The target, the probable mitochondrial tetraacyldisaccharide 4'-kinase (LPXK) of Arabidopsis thaliana: IASSLYGVALQIRRSLYRYSLLQKHRLPVPVISVGNLSWGGNGKTPMVEYISQFLVDSGLTPLILTRGYAGGDEVKMLERHLRGGPVKIGVGANRAATAALFLDKYGCVDSSSLRSFFDLHERAQVWTISEKIGCIILDDGMQHWSLSRDLEIVMLNGLNPWGNGHLMPHGPLREPLLALERADVAVVHHVDLITKQSLRDIENMIQGFKKSIPIFYSKMVPKYLFDVKNARSHVALEALRCASVLCVSAIGSADAFVKSIEMTGAHYVDRLDFSDHHLFEAEDVETMSRRAKGLEHKSNCKPIIVVTEKDYDRDPEILKCLDSYTVLVLCSELQITPILETDVDSFNYTLMKALAAKFYVSS

The starting binder, a 124-residue nanobody: QVQLVESGGGVVQPGRSLRLSCAASGFTFSEYAMAWYRQAPGKQRELVAFISSGGDTTNYADSVKGRFTISRDNSKNTMYLQMNSLKPEDTAVYYCARVRVFETSGKWRVFDYWGQGTQVTVSS

The site, with each chain numbered sequentially, comprised a target strand bearing I89 and V91, a helical face formed by T98, L101, F102, K105 and Y106, and a second helix bearing G72 and K76. The binder's CDR3 paired with the strand and covered the helical face, CDR2 met the second helix, and CDR1 reached the target loop residues R67 and A93. All structures and binding effects described here were computed, not measured.

The first step was F102S in the binder's CDR3, where the phenylalanine lay against target V91 and shared a backbone hydrogen bond with it. In predicted binding, the variant was severely impaired, and it was dropped. No reliable pose emerged, which suggested that backbone pairing needed support from a substantial side chain.

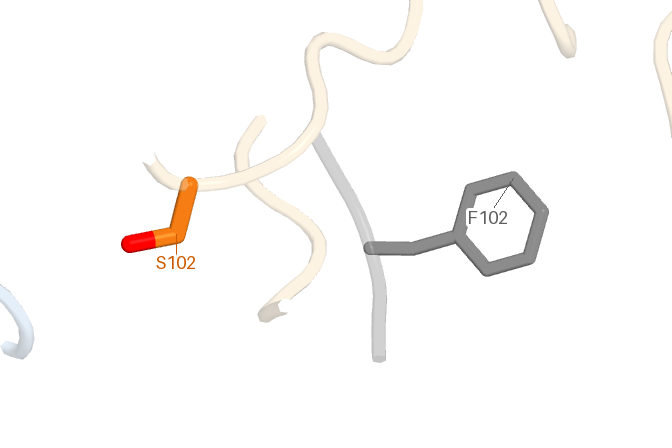
Binder F102S, with the old binder laid onto the new pose, the old side chain gray and the new orange; target residues, blue in other close-ups, were too distant to draw. Only one of the repeated predictions is pictured each time, with dashes for its possible hydrogen bonds; the text goes by what most predictions agree on, which may be fewer bonds.

W108Y replaced a CDR3 tryptophan that covered target L101, F102, K105 and Y106 and hydrogen-bonded to the last of these. The modelled result was a probable improvement, and the variant became the parent sequence. Tyrosine gave up Y106 but kept the other three partners and formed a hydrogen bond to the L101 backbone. The smaller ring apparently preserved enough nonpolar cover while placing its hydroxyl well.

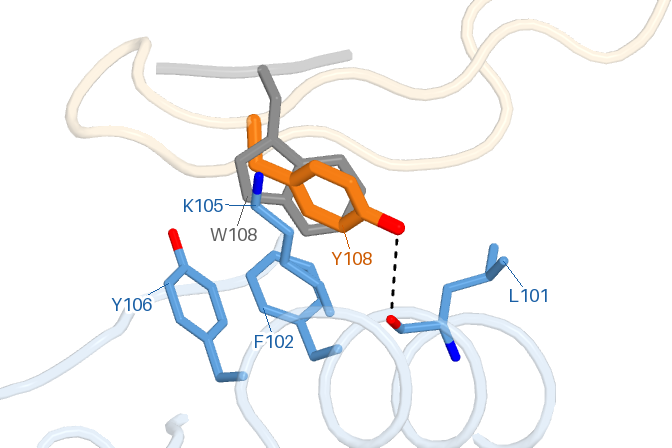
Binder W108Y with target L101, F102, K105 and Y106.

V101Y/Y108L altered that tyrosine together with the binder valine resting on target T98, L101 and F102. When the pair was modelled, the complex was greatly destabilized, and the parent sequence stood. The binder could not be placed with confidence. Crowding at position 101 or loss of the ring and hydroxyl at 108 could have been responsible.

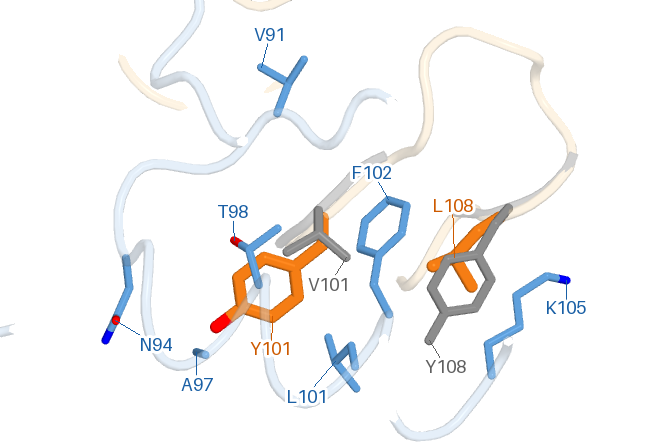
Binder V101Y/Y108L with target V91, N94, A97, T98, L101, F102 and K105.

E103M removed a CDR3 glutamate that leaned on target F102 and Y106 and hydrogen-bonded to the latter. Recognition was predicted to deteriorate sharply, so glutamate stayed. No dependable pose was found. Methionine has comparable reach but no carboxylate, so the polar interaction probably mattered.

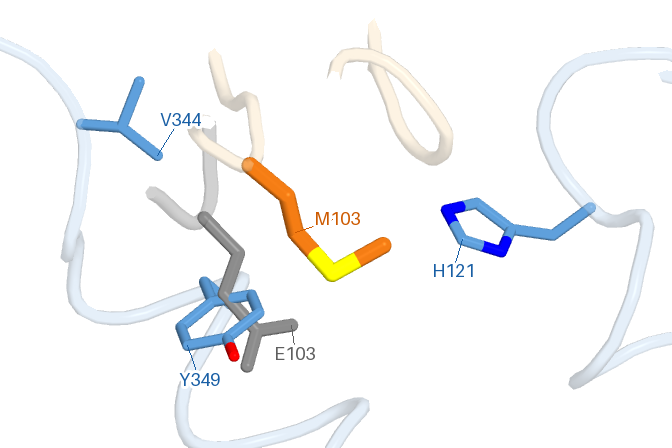
Binder E103M, with the old binder laid onto the new pose, beside target H121, V344 and Y349.

R100V/F102V shortened two CDR3 side chains, which touched target L101 and V91 respectively. In the prediction, this variant seemed to bind far less strongly than the parent sequence, and it was set aside. Its placement was uncertain. Valine may have been too short at either position, but the two effects could not be separated.

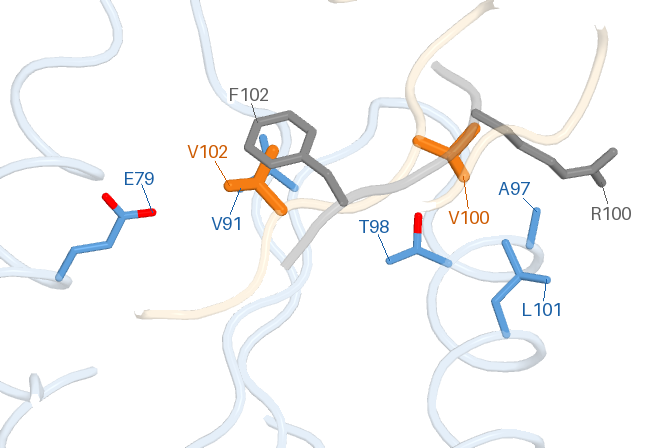
Binder R100V/F102V with target E79, V91, A97, T98 and L101.

R100M/Y108V exchanged the arginine beside target L101 and the tyrosine bonded to that residue's backbone. Computed binding was impaired, and neither substitution was kept. Methionine still reached L101, whereas valine retained only target F102 and K105. Elsewhere, binder D56 gained contacts with target G72 and D73, and binder T104 left target E79. Loss of the tyrosine's hold on L101 was a plausible, though not isolated, cause.

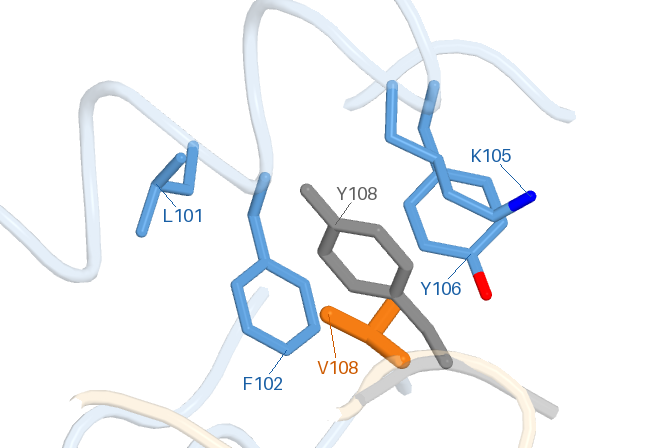
Binder Y108V with target L101, F102, K105 and Y106.

T57W/R100K changed a CDR2 threonine that only grazed target K76, along with the arginine on target L101. The prediction was a probable improvement, and both substitutions entered the parent sequence. Lysine maintained the L101 contact, while tryptophan spread across target V75, K76 and E79. An indole can cover both a valine and the aliphatic stems of charged residues, which may have helped, although this step alone could not apportion the gain.

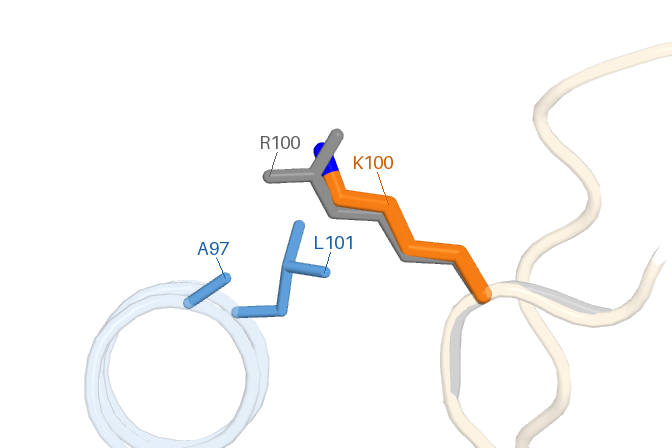
Binder R100K with target A97 and L101.

D56N neutralized a CDR2 aspartate that hydrogen-bonded to the backbone of target G72 and, through its own backbone, to target K76. The modelled complex was essentially unaffected, and aspartate was retained. Asparagine kept the K76 bond and traded G72 for D73, while binder S30 picked up target Y69. One polar contact seemingly stood in for another, with little need for the charge.

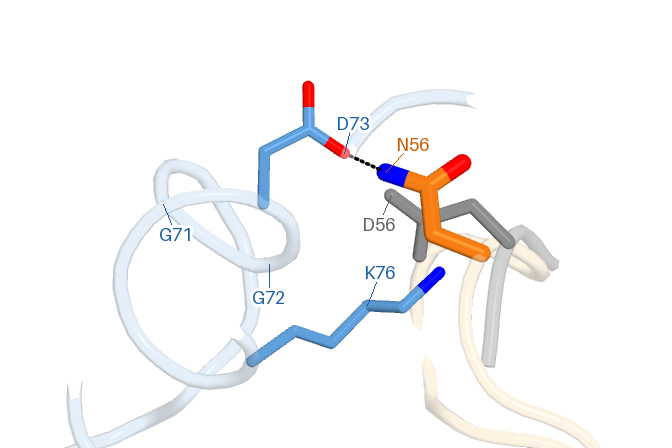
Binder D56N with target G71, G72, D73 and K76.

F102Y added a hydroxyl to the binder ring lying on target V91. Recognition was expected to continue much as before, and the parent sequence was left alone. Both the packing and the backbone bond persisted, although binder V101 lost touch with target F102. The hydroxyl appeared to be tolerated without finding a partner.

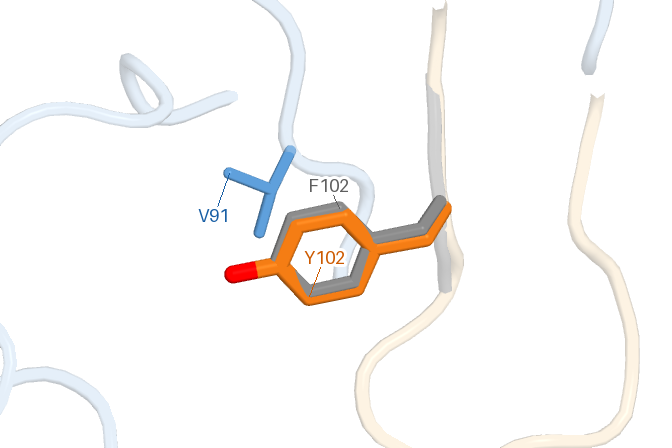
Binder F102Y with target V91.

F102L put an aliphatic side chain in place of the same ring on target V91. This variant appeared, by computation, to bind much less strongly than the parent sequence and was discarded. The backbone bond survived, but packing against V91 vanished, and binder W57 and T104 both parted from target E79. Hydrophobicity alone was evidently insufficient; the position seemed to need the breadth of a ring.

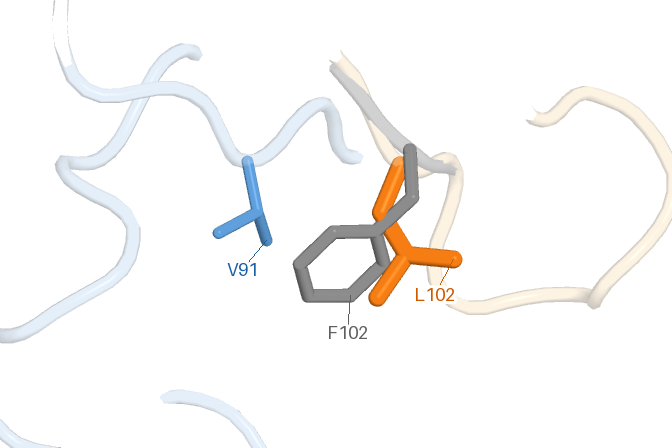
Binder F102L with target V91.

F102W enlarged the binder's ring over target V91 to an indole. Predicted binding was improved, and the substitution was carried forward. Tryptophan made the same backbone bond and touched the same residue, so the contacts alone did not explain the gain. Fuller coverage of V91 would fit the neutral result for tyrosine and the losses with serine, leucine and the valine-containing pair.

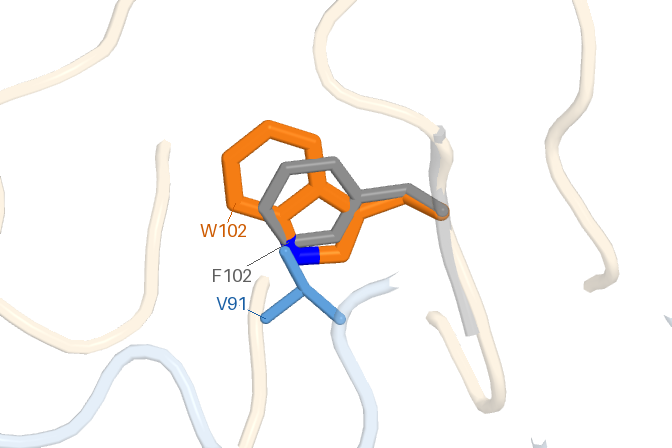
Binder F102W with target V91.

K100M/Y108Q replaced the lysine on target L101 and the tyrosine spanning target L101, F102 and K105. The computed effect was a probable impairment, and the parent sequence remained. Glutamine held only K105, and methionine now met target V8 and I12. Binder V110 and D112 gained target V8 and L5 respectively, and binder D56 bonded to the target D73 backbone. These additions apparently failed to offset both substituted residues leaving L101, though neither could be blamed alone.

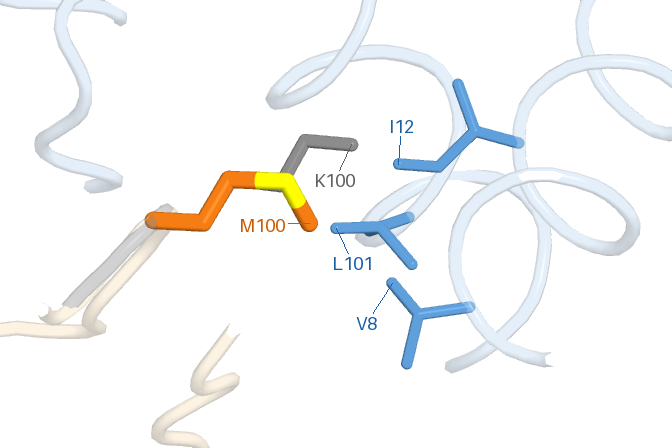
Binder K100M, with the old binder laid onto the new pose, beside target V8, I12 and L101.

W57Y reduced the CDR2 ring that covered target V75, K76 and E79. When it was modelled, the complex was destabilized, so tryptophan stayed. Tyrosine made no persistent target contact, and binder D56 exchanged its backbone bond to K76 for a salt bridge. A single ring was probably too small to span this patch.

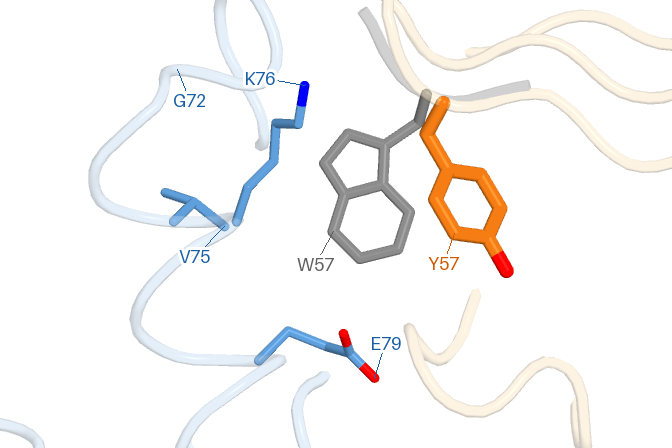
Binder W57Y with target G72, V75, K76 and E79.

W57E substituted a carboxylate for the same indole on target V75, K76 and E79. Recognition was predicted to deteriorate, and the change was not adopted. Glutamate merely brushed K76 and formed no salt bridge. Together with threonine and tyrosine, it suggested that this patch rewarded broad surface coverage more than polar or charged groups.

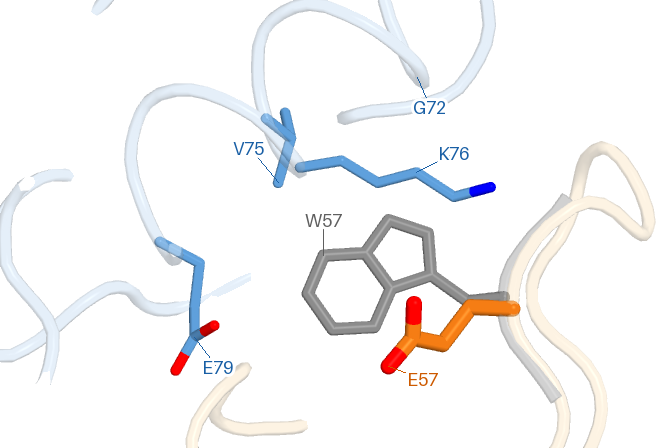
Binder W57E with target G72, V75, K76 and E79.

The best design of the series, T57W/R100K/F102W/W108Y, had a confidently modelled interface and ranked far above the start in predicted binding: QVQLVESGGGVVQPGRSLRLSCAASGFTFSEYAMAWYRQAPGKQRELVAFISSGGDWTNYADSVKGRFTISRDNSKNTMYLQMNSLKPEDTAVYYCARVKVWETSGKYRVFDYWGQGTQVTVSS

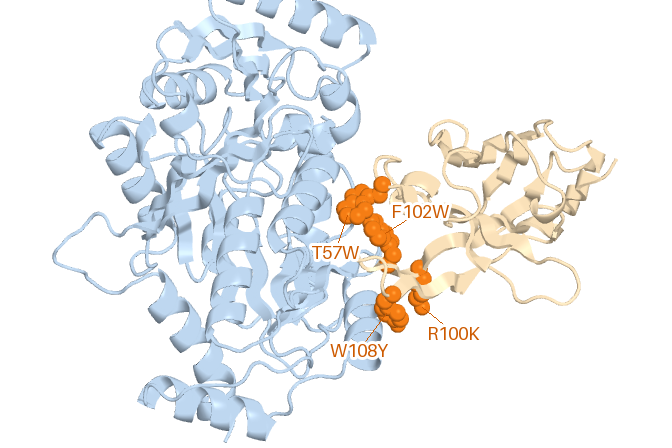
The final complex, with the target pale blue, the binder pale orange and the side chains differing from the start as orange spheres.

Overall, the predictions favored three aromatic binder residues, each matched to its own surface: tryptophan at 102 over target V91, tyrosine at 108 against target L101, F102 and K105, and tryptophan at 57 across target V75, K76 and E79. They also favored keeping binder E103 for its hydrogen bond to target Y106. The best design retained the backbone pairing of binder positions 102 and 104 with the target strand, a compact valine at 101, and the untested salt bridge from binder E31 to target R67. Binder position 56 accepted aspartate or asparagine, and the leading designs carried a long basic residue at 100. The predictions disfavored nonaromatic residues at 102, methionine at 103, and tyrosine or glutamate at 57. Nonaromatic residues at 108, tyrosine at 101 and nonpolar residues at 100 also accompanied weaker predicted binding, but were examined only in paired substitutions.